A glutamate sits in the middle of our site, with nonpolar patches on either side. It belongs to an ATP-binding protein from an Actinomycetota bacterium.

Here is that target: MGSDIVLTVPAQSAYVTLARAATAAACAQADFPLDRLDDIRLAVDEACALVIADAPDGADLQVVLTVEGNHITIVVQGPSRRELPVATNTFAWTVLTALVDEVSTDVSDGSLSIRMQASGVESVAL

And here is our starting minibinder, 64 residues long: SLSPKERAERAFRAYKEYRGLLAERYPDLADSVPAILALQALFDGGIPSEEEFDRVMREVRARQ

Here is the predicted structure of the unmutated complex.
């Protein structure tokens, strides 16, 4: 079981930088290459933007970081009125899929989430 | 004559460049969720011109 780092901040633009900084620190501690770390930081920015876009006034954004070896899992979540997850046929979704190894989205119990997974080295496809 | 993969890679690089330009030219919008979303949406129509980028960012700024 890896250790979780949990950030709860207001779902507002001003606080996305904290999620970005925490992600960068976690990747750096796990010795992720700089280019990989930069891509993961950008993915966090994009995911936060998507969740914040649908957040009610006064809502919080939660970011959960789990590092295990050279692998990081990032879950960005917050309250949402959406009945369906974010659209996956958009450029915004394409950006996420290009920056990390796995990405998915879900809506459950009034909460929208985007889950991302990345390793410090890009996997070789067989 | 570019493959779909090559077009996606070009769009992605252009997107990173525009995120940089956003921070440089519109520093008040660099971390703005409305600005980031507007930029993402603008790319749905292909790689935007610099003129289109500036027009959209000025519109976002005006709405704040």
């Amino acid at each position: 079981m890896g250790s979780d780092i949990v950030l709860t901040v207001p779902a507002q633009s001003a606080y996305v930088t904290l999620a970005r900084a925490a992600t960068a620190a976690a990747c750096a501690q796990a010795d992720f290459p700089l280019d990989r770390l930069d891509d993961i930081r950008l993915a966090v920015d994009e995911a936060c933007a998507l969740v914040i876009a649908d957040a009610p006034d006064g809502a919080d954004l939660q970011v959960v970081l789990t590092v295990e070896g050279n692998h990081i899992t990032i879950v960005v979540q917050g309250p949402s009125r959406r009945e369906l997850p974010v659209a996956t046929n958009t450029f915004a979704w394409t950006v996420l899929t290009a920056l990390v190894d796995e990405v998915s989205t879900d809506v459950s119990d009034g909460s929208l989430s985007i889950r991302m997974q990345a390793s410090g080295v890009e996997s070789v496809a067989l | 004559s570019l493959s779909p993969k090559e077009r996606a890679e070009r769009a992605f690089r252009a997107y990173k460049e525009y995120r940089g330009l956003l921070a440089e030219r519109y520093p008040d919008l660099a971390d703005s969720v409305p600005a980031i979303l507007a930029l993402q949406a603008l790319f749905d129509g292909g790689i935007p011109s610099e003129e289109e980028f500036d027009r959209v960012m000025r519109e976002v700024r005006a709405r704040q």

Every structure and effect on binding here is a computed guess, presumably a sensible one, and none is measured.

The glutamate is E46, and two binder helices meet over it. From the first, Y15 gives it a hydrogen bond and R19 a salt bridge; from the second, Q40 adds a hydrogen bond. Each mutant is made from, and compared with, the best design so far, which we call the template.

We begin with V33Y, in the binder's second helix, and get a poorer predicted binder. Valine rests against the target's S13, A49 and I52. Tyrosine keeps those neighbours and the backbone hydrogen bond to S13, and adds Q12, V16 and C48. The extra contacts don't explain the setback, though the ring may crowd the site.

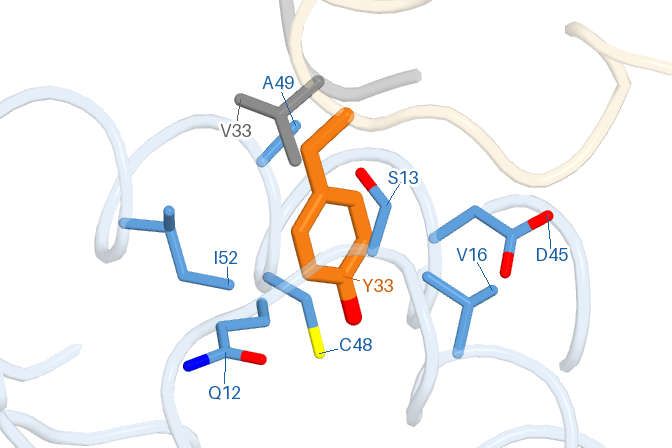
V33Y, with the old side chain gray, the new one orange, and target residues including S13, A49 and I52 blue. In every panel, a dashed line is a polar contact in that particular model; only those that persist from model to model count as bonds in the text.

Combining V33A with I36R is predicted to diminish binding greatly. The binder's valine and isoleucine both cover the target's A49, and without them the binder cannot be placed reliably. Lost nonpolar packing is a plausible cause, but we cannot separate the changes.

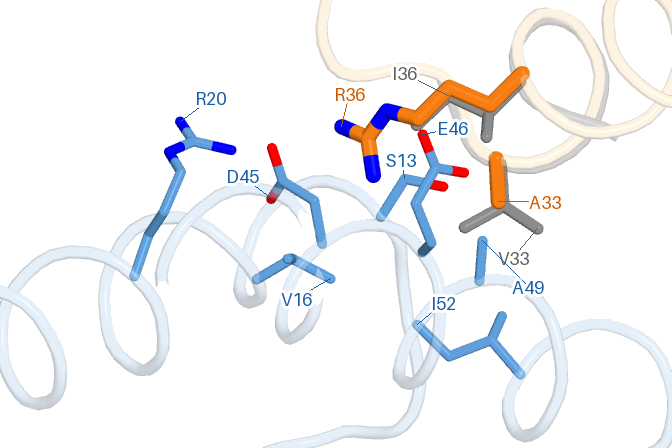
V33A and I36R beside the target's S13, E46, A49 and I52.

F12K, in the first helix, gives a better predicted binder. Phenylalanine lies against the target's A98 and L99. Lysine preserves that contact and adds a salt bridge to the target's D39, so it seems to suit a spot where nonpolar surface borders an acid. This mutant becomes the template.

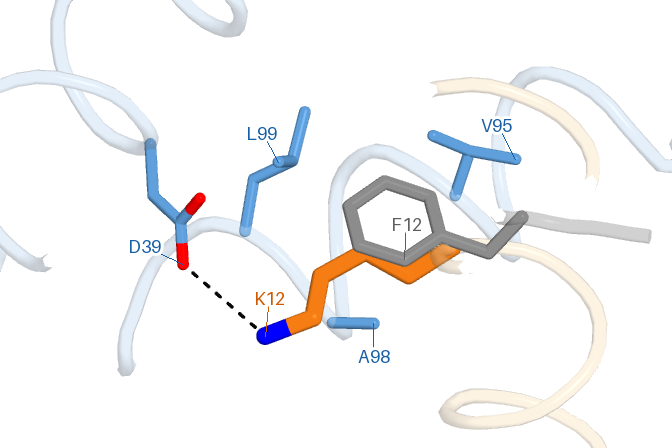
F12K with the target's D39, A98 and L99.

Next come A11Q and P34A, together a far poorer predicted binder. In the template, A11 touches the target's F91 and P34 grazes its S13; the mutant has no trustworthy placement. A polar group by the ring, or the loss of proline's rigidity, could be responsible.

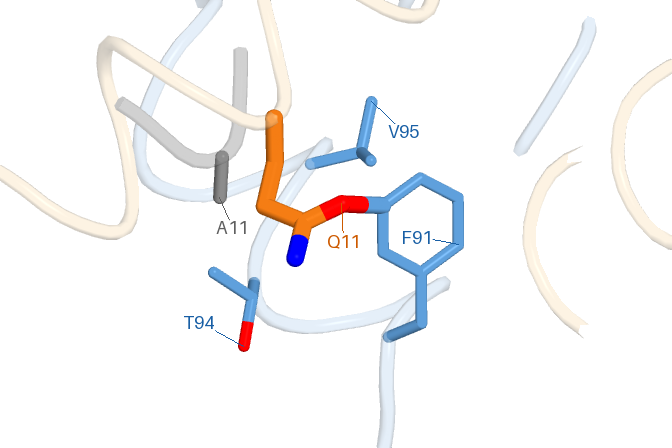
A11Q near the target's F91, T94 and V95.

Pairing V33Y with D44P is predicted to diminish binding sharply. Neither position holds a stable contact now, so the valine's packing is gone, as is the hydrogen bond from the binder's D44 to the backbone of the target's F91. Proline may distort the second helix, although tyrosine is already a setback alone.

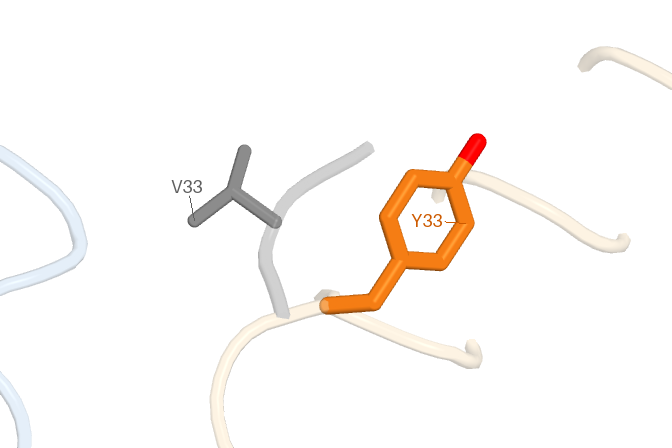
V33Y, with the old binder overlaid on the new pose and no target residue near enough to draw.

With L37F, we get a poorer predicted binder. This second-helix leucine meets the target's A49 and A53, and phenylalanine reaches L50 as well. But the binder's I36 leaves A49 and its Q40 leaves L50, suggesting that the ring displaces its neighbours.

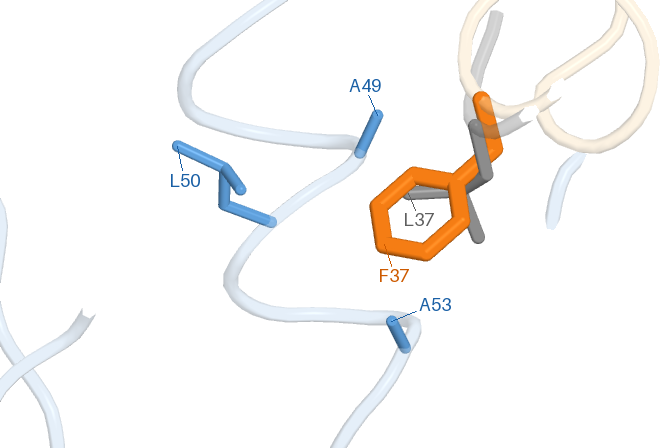
L37F against the target's A49, L50 and A53.

P34E leaves predicted binding about the same. Glutamate, like proline, only brushes the target's S13, so this side chain probably contributes little. The template keeps its proline.

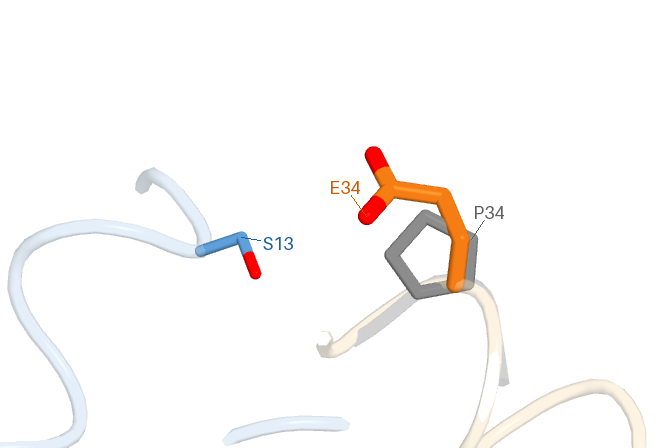
P34E beside the target's S13.

A8M with I36L also makes little difference to predicted binding. Methionine settles against the target's T97 and A98, which alanine hardly reaches, while leucine keeps the target's A49 and trades E46 for D45. The effects may be small or may cancel, and neither change is kept.

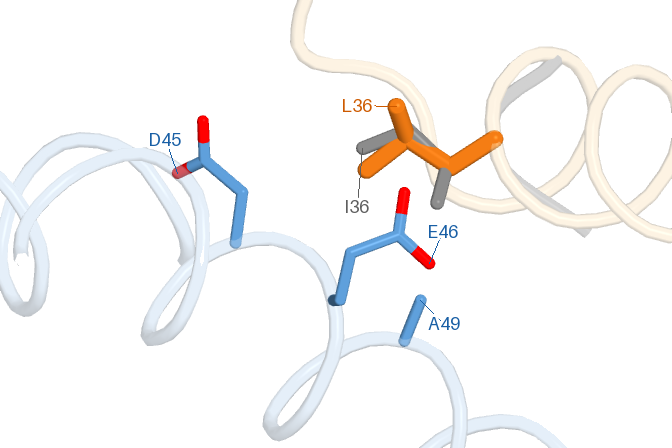
I36L with the target's D45, E46 and A49.

Now take Y15I with D31K, a pair predicted to diminish binding. Isoleucine touches the target's F91 and V95 but cannot make tyrosine's hydrogen bond to E46. In the binder's loop, lysine replaces an acid with a positive charge beside the target's positive R20. Either could account for the loss.

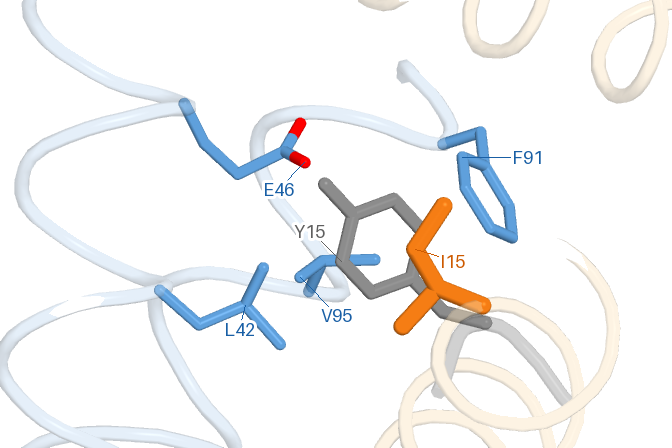
Y15I among the target's L42, E46, F91 and V95.

Y15W is about as good a predicted binder as the template. Tryptophan retains the hydrogen bond to the target's E46 and the contact with V95, and adds F91. An aromatic hydrogen-bond donor may be what counts here. We stay with tyrosine.

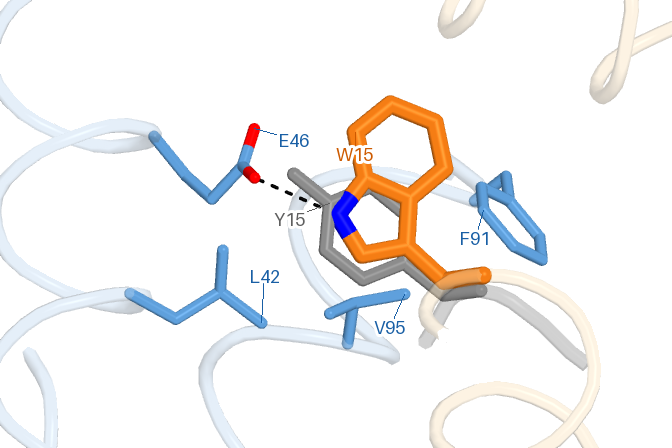
Y15W among the target's L42, E46, F91 and V95.

The reversal K12F, together with Q40R, yields a poorer predicted binder. Arginine turns glutamine's hydrogen bond with the target's E46 into a salt bridge, while phenylalanine gives up the bridge to its D39. Our earlier result at position 12 suggests that the reversal costs something, leaving arginine's own effect uncertain.

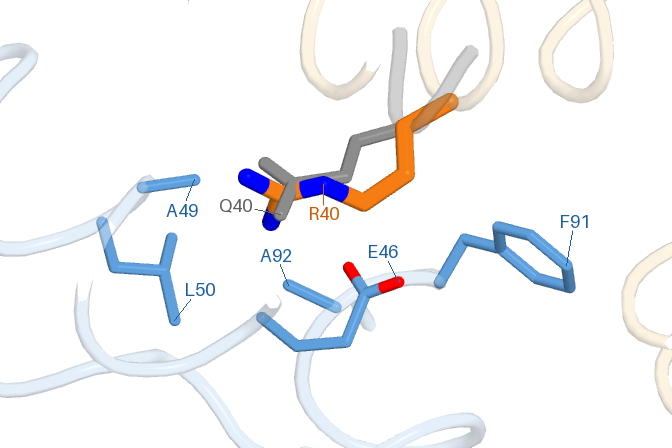
Q40R with the target's E46, L50, F91 and A92.

Making both K16E and D31E is predicted to diminish binding. The binder's K16 pairs with the target's D39 and leans on L42; glutamate loses these contacts and sets acid against acid. In the loop, E31 forms a salt bridge to the target's R20, which apparently does not compensate.

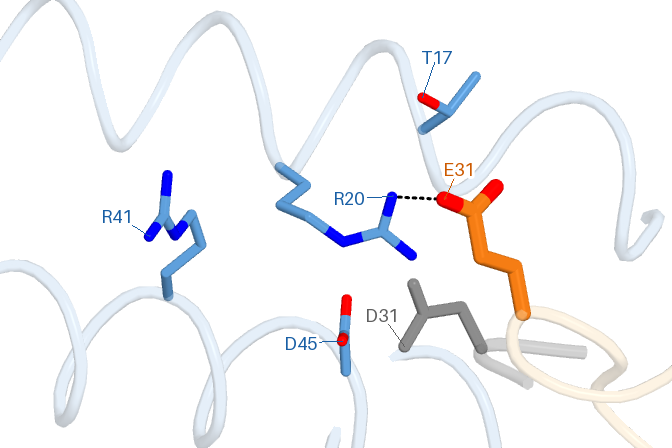
D31E near the target's R20, R41 and D45.

A11M, in the first helix, is predicted to boost binding. Alanine and methionine both touch the target's F91, but the longer, flexible side chain probably covers the ring better. The binder's Y15 now meets that ring too, and its R19 gains contact with the target's L42. We carry this mutant forward as the template.

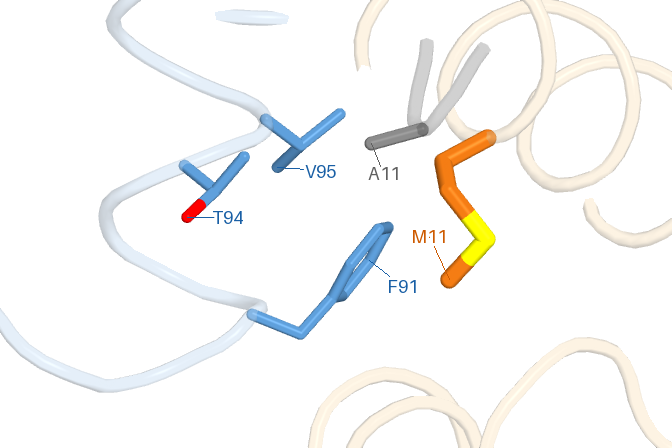
A11M near the target's F91, T94 and V95.

K16R makes a poorer predicted binder. The salt bridge to the target's D39 survives, but the contact with L42 does not. Charge alone seems insufficient, and lysine's packing may supply the rest.

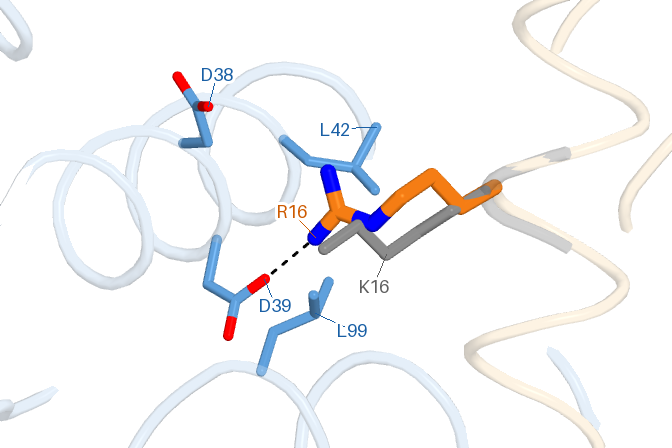
K16R with the target's D39 and L42.

The same exchange a turn away, K12R, gives a much poorer predicted binder. Arginine still pairs with the target's D39 and touches A98, but loses L99 and lysine's hydrogen bond to the A98 backbone. The binder's K16 also comes off the target's L42. Perhaps arginine's broad, charged tip fits this corner badly.

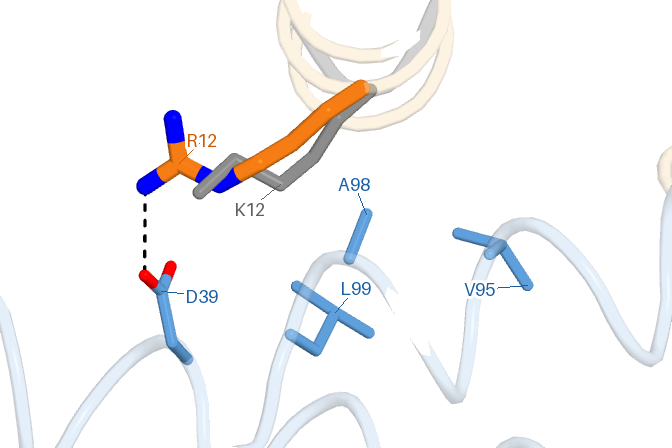
K12R with the target's D39, A98 and L99.

Together, K5R and A8R are predicted to boost binding, and both enter the template. Early in the first helix, position 5 has no lasting contact before or after, while R8 reaches the target's T94 and A98, where alanine has no steady hold. That packing is a plausible explanation, but neither change is tested alone.

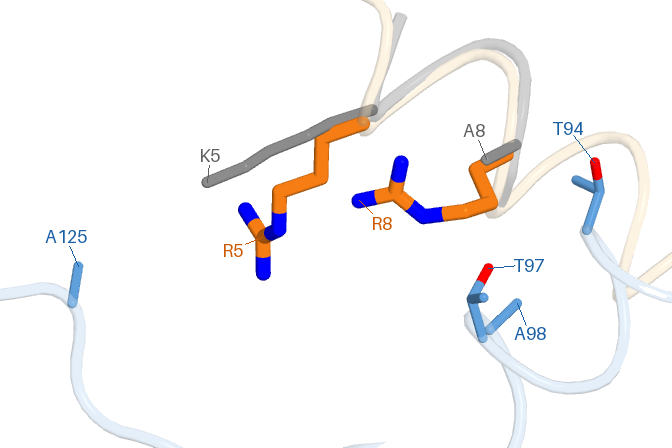
A8R and K5R with target residues including T94, T97 and A98.

That mutant is our best overall. It carries K5R, A8R, A11M and F12K, has a confidently modelled interface, and is a far better predicted binder than the start.

Its sequence is: SLSPRERRERMKRAYKEYRGLLAERYPDLADSVPAILALQALFDGGIPSEEEFDRVMREVRARQ

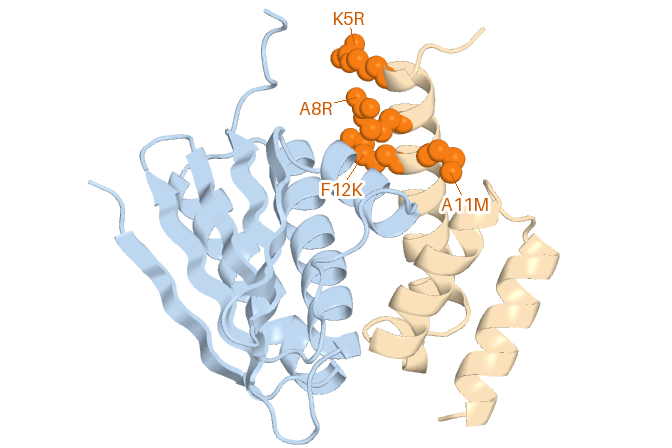
The final complex, with the target pale blue, the binder pale orange, and side chains that differ from the start as orange spheres.

So what does this target want? Along the binder's first helix, the predictions favor positive charge combined with packing: lysines at 12 and 16 around the target's D39, and R19 facing its D45 and E46. They favor methionine at 11 against the target's F91, and an aromatic donor at 15, tyrosine or tryptophan, for E46. Arginines at 5 and 8 are favored as a pair.

Along the second helix, they favor aliphatic side chains at 33, 36 and 37 over the target's A49. The best design also retains Q40 for the target's E46, F43 and D44 for the ring and backbone of its F91, and an acid at loop position 31 opposite its R20.

The predictions argue against large rings at binder positions 33 and 37, and against arginine at 12 or 16. More tentatively, since these changes come in pairs, they discourage glutamine at 11, alanine at 33, arginine at 36, proline at 44, and charge reversals that put like charges beside the target's D39 or R20.